The target is an HK97 gp10 family phage protein from Gemella.

Target sequence: MSNIISIGISDFGLQEYLETYPLKVHIIADKAAYKAAKEGRALLLVTSPVKSGRYARGWSVRNNTTVASGIEYVVHNKNSPYSVHLLEDGHEMFIRGVYTGKRVAGIPHFEKAKEKAGDLFEQYFDDGLRSLD

Starting minibinder: MEFRLTMNKDEMQEKLMRFVAEHLLEKLEKLFEDFAKENDDDEDYKKLKEKIEKLKKELKSTDGGEALDKVLDLIKEVFEYIARKRR

In silico complex, binder last:
Amino acid sequence: MSNIISIGISDFGLQEYLETYPLKVHIIADKAAYKAAKEGRALLLVTSPVKSGRYARGWSVRNNTTVASGIEYVVHNKNSPYSVHLLEDGHEMFIRGVYTGKRVAGIPHFEKAKEKAGDLFEQYFDDGLRSLD
Amino acid sequence: MEFRLTMNKDEMQEKLMRFVAEHLLEKLEKLFEDFAKENDDDEDYKKLKEKIEKLKKELKSTDGGEALDKVLDLIKEVFEYIARKRR
């Protein structure tokens, strides 16, 4: 490494970025993912199909972050986890175990929330990075 | 069925390196513009200005590690140019 070039790069603040910012970026990513997950859940609460309300109330945010995996927040339905696909995409109708010949139409809610939460995560992370300067 | 919001360590590092590359290039551009107020007709100056502008356009589509490497190389070129002009 050239002494002249190294001195110039240090004057540009490269050392600070590489040594101090990894923790800041991790914190930014954590906050962004949590906020986006909570907002995705909020959208699911109001857009989910409702009969008793138990399905809609089942949406929850779980932190699965590990040292190995990095940041991971999961939005899941803890009341009716197997119903999500059926309600989103629709399903064949059975009465007392007998197929009626009819299909119950889906009610889109899950994919919309997933897409919105992903967009918000990216936006909140980018906003957090820009706030470093 | 569930969905996940994830960013692993490699993704965080790539995004950090891109962020650094963008800010170093911005600093380099300012330094080069300030120097250029005294040296505006040089063919070597025009080539470096074109390289800076080209890299600015490419940075968003370039991997963060590659982006940082390119910016560091360009910083080296600009400093060598400035050293030649100052003698």
């Amino acid at each position: 490494m050239s002494n002249i070039i190294s001195i110039g790069i240090s004057d540009f603040g490269l050392q600070e970025y590489l040594e101090t910012y990894p923790l800041k970026v991790h914190i930014i990513a954590d906050k962004a993912a949590y906020k986006a997950a909570k907002e995705g859940r909020a959208l699911l609460l109001v857009t989910s199909p409702v009969k008793s309300g138990r399905y809609a109330r089942g949406w929850s945010v779980r932190n699965n972050t590990t040292v190995a995996s990095g940041i991971e927040y999961v939005v899941h339905n803890k009341n009716s986890p197997y119903s999500v696909h059926l309600l989103e995409d629709g399903h064949e109708m059975f009465i007392r175990g007998v197929y009626t010949g009819k299909r119950v139409a889906g009610i889109p809610h899950f994919e919309k929330a997933k897409e919105k939460a992903g967009d918000l995560f990216e936006q909140y992370f980018d906003d957090g990075l820009r706030s470093l300067d | 069925m569930e969905f996940r919001l994830t960013m692993n360590k490699d993704e965080m590092q790539e995004k950090l390196m891109r962020f650094v590359a963008e800010h170093l290039l911005e600093k380099l551009e300012k330094l080069f513009e300030d120097f250029a107020k005294e040296n505006d007709d040089d063919e070597d100056y025009k080539k470096l200005k074109e390289k800076i502008e080209k890299l600015k356009k490419e940075l968003k589509s370039t991997d963060g590690g590659e982006a940082l490497d390119k910016v560091l190389d360009l910083i080296k070129e600009v400093f060598e140019y400035i050293a030649r002009k100052r003698r």

All structures and changes in binding described here are computed by a model that judges predicted interfaces, and none is measured.

Q: What does changing the binder's leucine 5 to isoleucine do?

A: The modelled interface is about as good as before, so the starting design remains the parent sequence, the one on which the next change is made. Isoleucine loses the target's Ala36 but keeps its Ala33, Ala37, Ala117 and Phe121, along with the backbone hydrogen bond to its Tyr73. The two isomers seem to suit this nonpolar pocket equally.

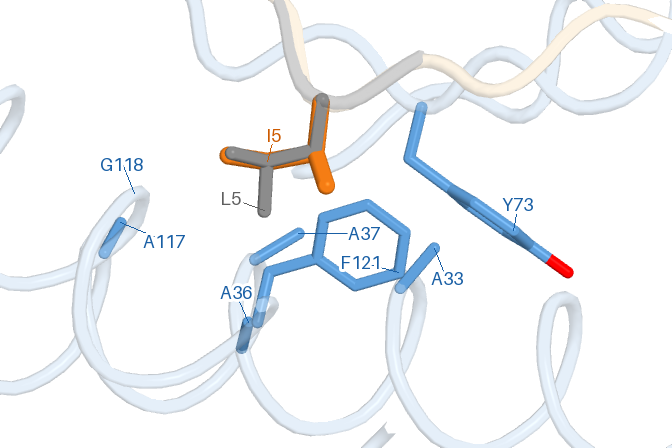
Leucine 5 to isoleucine near the target's Ala33, Ala37 and Phe121, with the old side chain gray, the new one orange and target residues blue. Here and below, any dashes link polar atoms that lie close in one sampled model; the discussion ignores those that don't recur across predictions.

Q: What follows from lysine 9 to proline, leucine 59 to valine and arginine 86 to serine?

A: This design is predicted to bind more tightly and becomes the parent sequence. Lys9 only grazed the target's Val67, whereas proline rests against Gly70 in the same loop. Proline often suits the start of a helix, as here. Positions 59 and 86 make no lasting contact, though their contribution cannot be separated out.

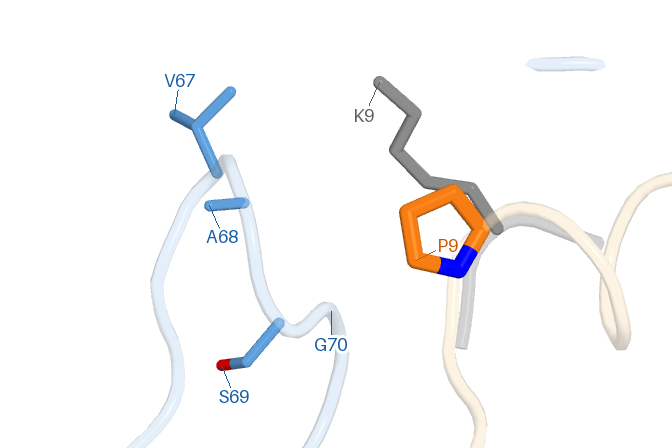
Lysine 9 to proline beside the target's Val67 to Gly70.

Q: How does the design fare with leucine 16 to alanine, leucine 68 to alanine and arginine 87 to histidine?

A: It is less likely to bind, by the model, and is dropped. In the first helix, Ala16 still meets the target's Val25 but no longer reaches Tyr21 or Pro22. In the third, Ala68 loses the target's Leu14, while His87 hardly touches anything. Shortening two leucines probably leaves nonpolar surface uncovered.

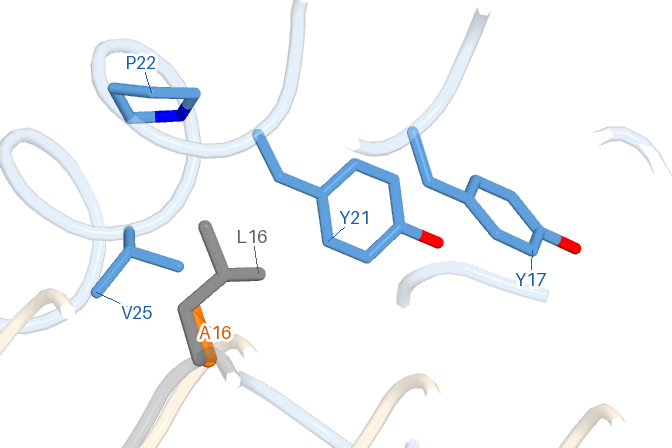
Leucine 16 to alanine near the target's Tyr21, Pro22 and Val25.

Q: What about valine 20 to isoleucine?

A: The design is level with the parent sequence, which stays. Both side chains lie against the target's Tyr17, and the extra carbon finds no new partner.

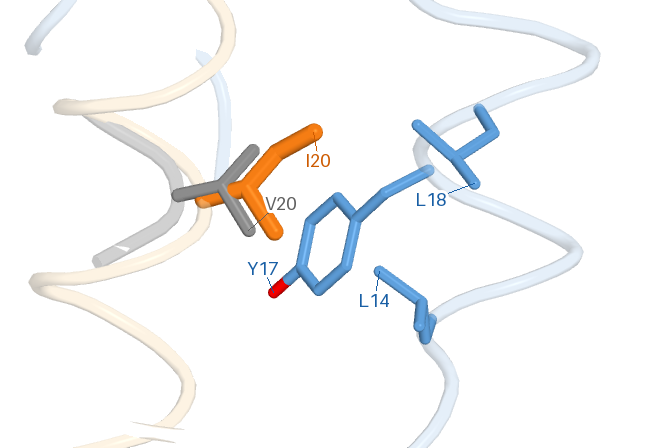
Valine 20 to isoleucine near the target's Leu14, Tyr17 and Leu18.

Q: What happens with arginine 4 to histidine, leucine 24 to proline and glutamate 80 to phenylalanine?

A: The modelled interface deteriorates sharply, and the changes are discarded. On the binder's strand, a hydrogen bond replaces the salt bridge to the target's Glu72. Pro24 trades the target's Tyr17 for Leu14, and Phe80 has no steady partner. Proline in mid-helix may distort the backbone, which would fit the binder's Lys27 and Leu31 losing contacts with the target's Phe12.

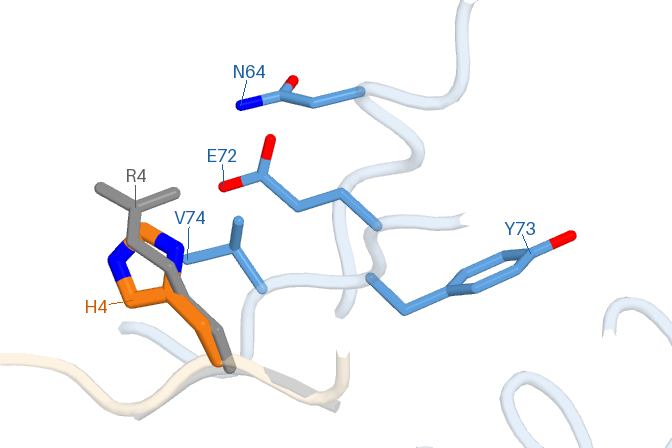
Arginine 4 to histidine near the target's Glu72 and Val74.

Q: Where do threonine 6 to serine and histidine 23 to lysine lead?

A: The result is superior by the score and takes over as the parent sequence. Ser6 lies against the target's Glu72, as threonine did. Lys23 stays on the target's Tyr17 but gives up histidine's hydrogen bonds to it and to Asp133. The binder's Arg4 no longer sits near the target's like-charged Arg62, which may help, but the contacts offer no clear explanation.

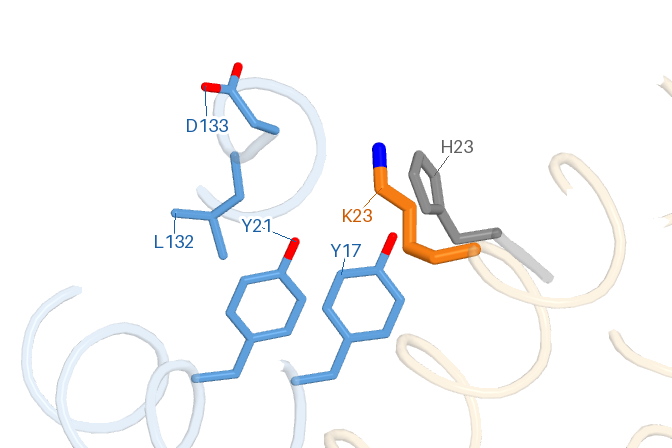
Histidine 23 to lysine near the target's Tyr17, Tyr21 and Asp133.

Q: What is the effect of lysine 15 to phenylalanine?

A: Predicted binding hardly moves, and lysine is retained. Either residue leans on the target's Phe125, so lysine's carbon chain may already supply what a ring could offer.

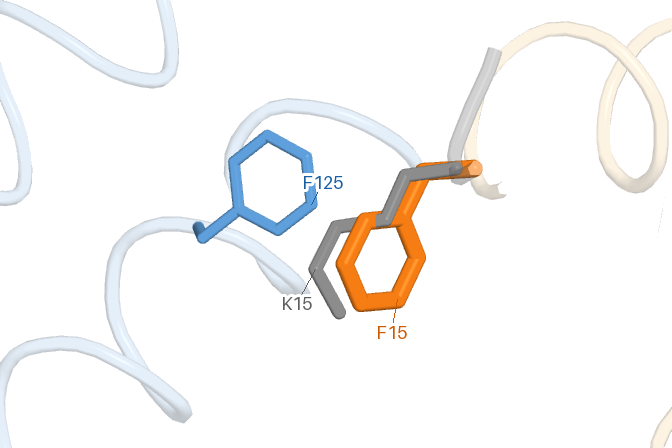
Lysine 15 to phenylalanine beside the target's Phe125.

Q: And lysine 27 to leucine?

A: The design is predicted to bind more weakly, so the parent sequence stands. Lys27 both lay against the target's Phe12 and hydrogen-bonded to its backbone, and leucine does neither. The binder's Leu72 and Ile75 also lose the target's Leu14 and Phe12, respectively, suggesting that the polar bond helps hold this stretch in place.

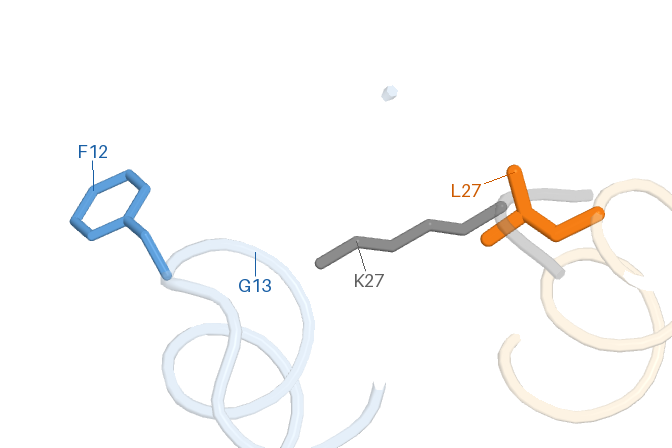
Lysine 27 to leucine near the target's Phe12 and Gly13.

Q: How does phenylalanine 3 to glutamate turn out?

A: It is inferior by the score and is set aside. The ring sat among the target's Val75, Phe110, Ala113, Lys114 and Ala117. Glutamate keeps the backbone bond to Val75 but loses both alanines. A charged group is probably costly in this largely nonpolar pocket, even with a lysine nearby.

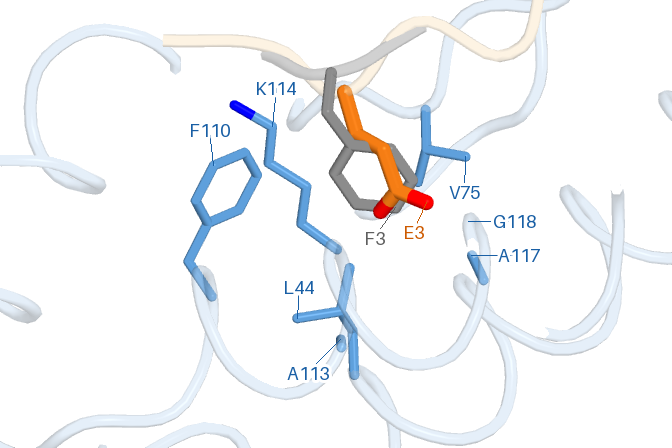
Phenylalanine 3 to glutamate among the target's Val75, Phe110, Ala113, Lys114 and Ala117.

Q: What comes of leucine 5 to valine?

A: The modelled interface improves, giving a new parent sequence. Valine keeps the target's Ala33, Ala37 and Phe121 and the backbone bond to Tyr73, while releasing Ala36 and Ala117. Further along, the binder's Pro9, Met12 and Leu16 gain the target's Ala68, Ala29 and Val25, respectively. Since the larger isoleucine brought no gain, valine's smaller size may be what lets the neighbouring helix settle.

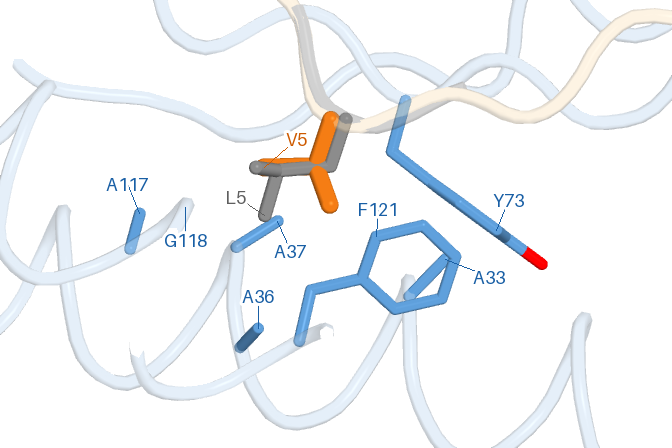
Leucine 5 to valine near the target's Ala33, Ala37, Tyr73 and Phe121.

Q: What if leucine 28 to serine, isoleucine 75 to valine and phenylalanine 79 to isoleucine come together?

A: By the model, this design is less likely to bind, and it goes no further. All three original residues pressed on the target's Phe12. Ser28 now only brushes it, although Val75 and Ile79 keep it and add contacts among the target's Ile7, Gly8 and Ile9. Smaller side chains plausibly enclose the ring less well.

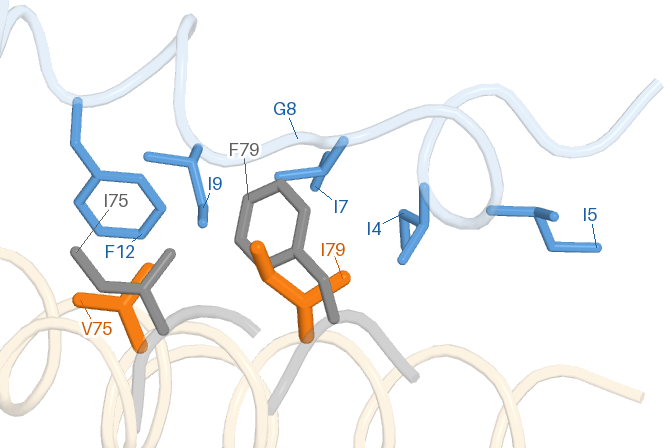
Phenylalanine 79 to isoleucine and isoleucine 75 to valine near the target's Ile7, Gly8, Ile9 and Phe12.

Q: How do proline 9 to aspartate and methionine 17 to serine affect the design?

A: Predicted binding is much weaker, and neither is kept. Proline nestled against the target's Ala68, Ser69 and Gly70, but aspartate just skims that loop. Ser17 loses a faint contact with the target's Leu18. Like the original lysine, a charged residue at position 9 seems to fit the loop poorly, though Ser17 may share responsibility.

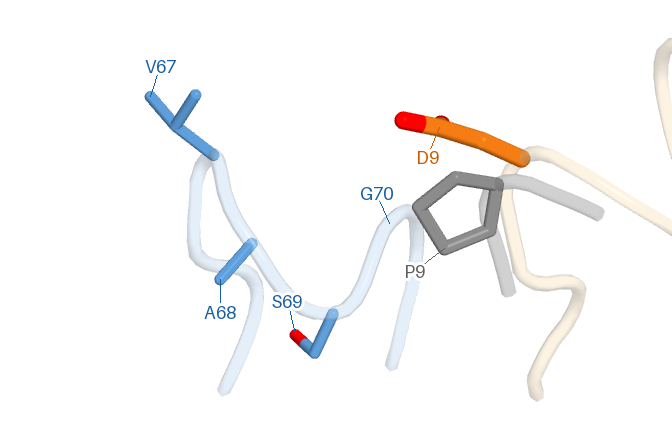
Proline 9 to aspartate beside the target's Val67 to Gly70.

Q: What results from leucine 24 to lysine, lysine 76 to arginine and glutamate 80 to arginine?

A: The design is far inferior by the score, leaving the parent sequence in place. Leu24 lay among the target's Phe12, Leu14 and Tyr17. Lysine gains a hydrogen bond to the Phe12 backbone but loses Leu14, and the arginines make little or no contact. Placing a charge in this nonpolar patch may cost more than the bond returns.

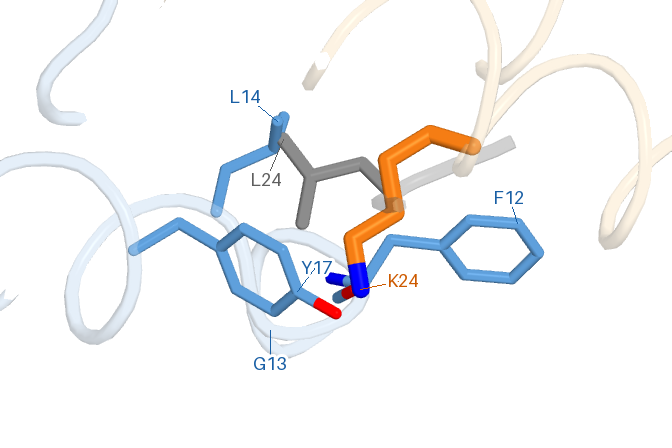
Leucine 24 to lysine near the target's Phe12, Leu14 and Tyr17.

Q: What does asparagine 39 to phenylalanine do?

A: The prediction is essentially unchanged, and asparagine stays. Neither residue in this binder loop makes steady contact with the target.

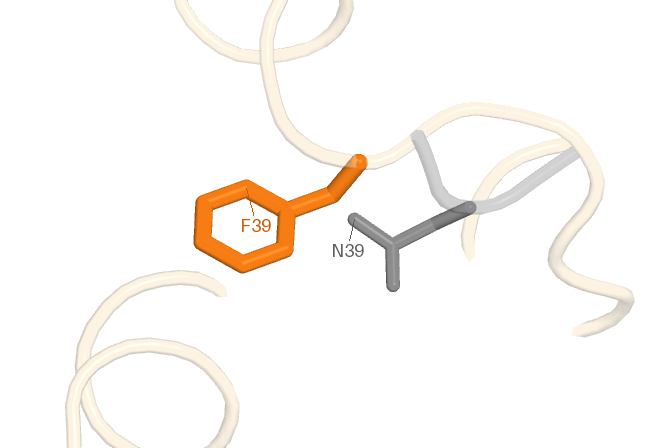
Asparagine 39 to phenylalanine, with no target residue close enough to draw.

Q: What about valine 5 to proline, leucine 24 to tyrosine and glutamate 80 to glutamine?

A: The modelled interface deteriorates greatly, so these are abandoned. Pro5 retains a backbone bond to the target's Tyr73 but loses Phe121, and the salt bridge from the binder's Glu2 to the target's Arg62 disappears. Proline may strain the strand. Tyr24 adds hydrogen bonds to the target's backbone from Phe12 to Leu14, evidently without rescuing the design, and Gln80 stays out of contact.

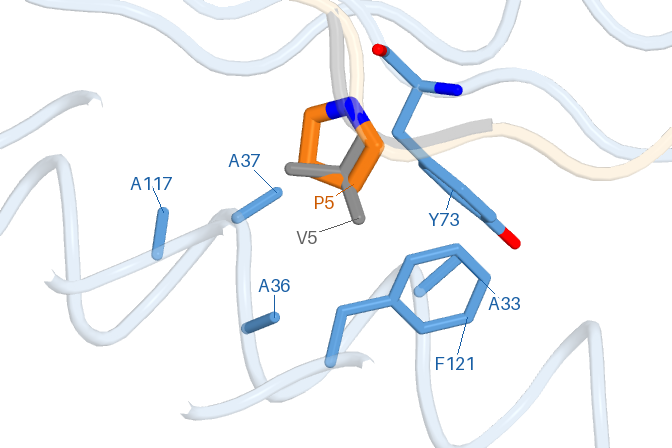
Valine 5 to proline near the target's Ala33, Ala37, Tyr73 and Phe121.

Q: How do valine 5 to isoleucine, methionine 7 to isoleucine and phenylalanine 79 to isoleucine fare?

A: Together they are predicted to bind more weakly and are not adopted. Ile5 reaches the target's Ala117 and Ile7 adds its Ile71, but Ile79 slips off its Phe12. Giving up valine's earlier advantage and losing that ring contact could both contribute.

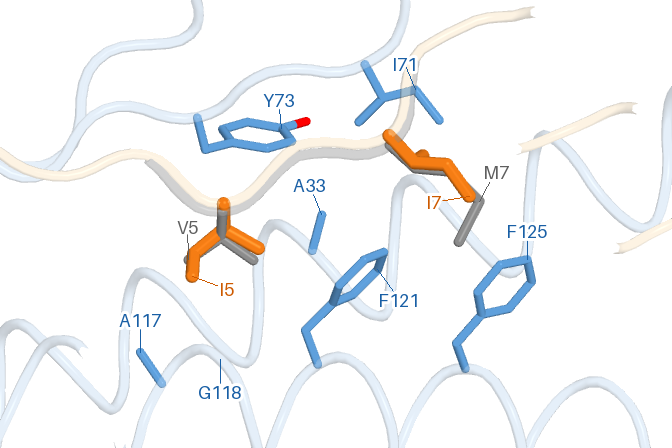
Valine 5 to isoleucine and methionine 7 to isoleucine near the target's Ile71, Ala117, Phe121 and Phe125.

Q: What happens with methionine 7 to isoleucine and alanine 36 to leucine?

A: The design is about as likely to bind, by the model, and the parent sequence stays. Ile7 keeps the target's Phe121 and Phe125 and adds side-chain contact with its Ile71, while the binder's Leu36 has no partner. The binder's Met12 loses several contacts, perhaps offsetting the gain. Ile7 thus seems an unlikely main cause of the previous decline.

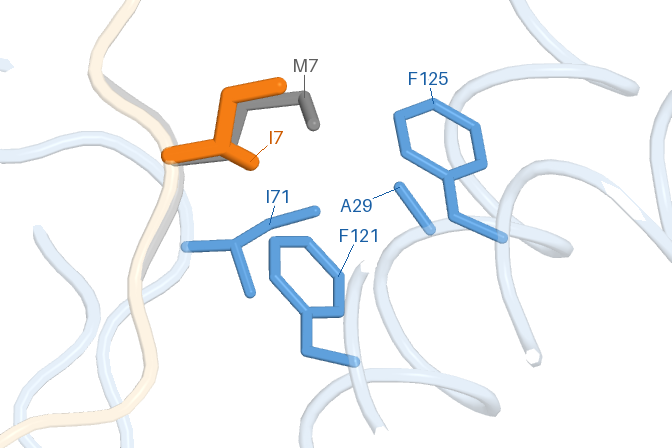
Methionine 7 to isoleucine near the target's Ile71, Phe121 and Phe125.

Q: And lysine 15 to glutamate with leucine 28 to tyrosine?

A: The score shows no real difference, so neither is carried forward. Glu15 still rests on the target's Phe125. Tyr28 hydrogen-bonds to the backbone of the target's Phe12 while the binder's Lys27 loses that bond, so one donor apparently substitutes for another.

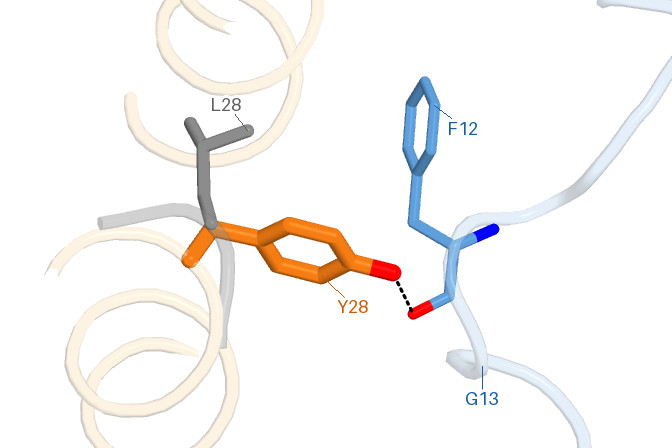
Leucine 28 to tyrosine near the target's Phe12 and Gly13.

The best design overall is the surviving parent sequence, which carries Val5, Ser6, Pro9, Lys23, Val59 and Ser86. It is predicted to bind far more tightly than the start, and its interface is modelled with confidence.

Final sequence: MEFRVSMNPDEMQEKLMRFVAEKLLEKLEKLFEDFAKENDDDEDYKKLKEKIEKLKKEVKSTDGGEALDKVLDLIKEVFEYIARKSR

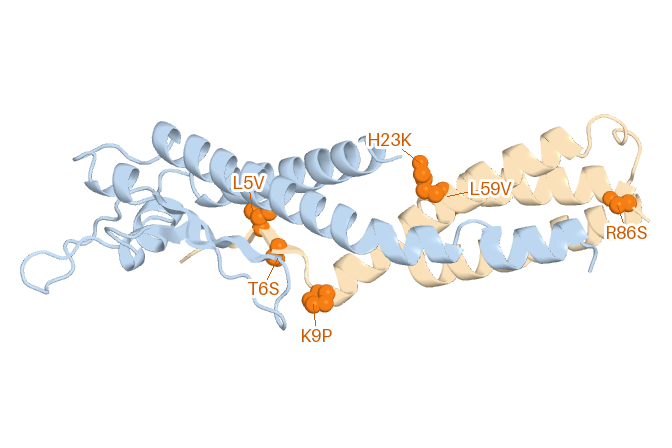
The final complex, with the target pale blue, the binder pale orange and side chains that differ from the start as orange spheres.

The predictions favor a binder strand paired with the target's Ile71, Tyr73 and Val75. It carries phenylalanine at position 3, compact valine at 5 and methionine or isoleucine at 7, with Glu2 and Arg4 forming salt bridges to the target's Arg62 and Glu72. Proline at 9 fits the adjoining target loop, and leucine at 16 covers the target's Tyr21, Pro22 and Val25. Around the target's Phe12, the model prefers substantial nonpolar side chains at binder positions 24, 75 and 79, leucine or tyrosine at 28, and a hydrogen-bond donor such as Lys27. Position 15 is tolerant.

The clearest things to avoid, by the model, are glutamate at 3 and leucine at 27, each tested alone. Evidence from combined changes also argues against proline at 5, aspartate at 9, smaller residues at 16, 28, 68 or 79, and replacing Leu24, although position 80 changed whenever Leu24 did.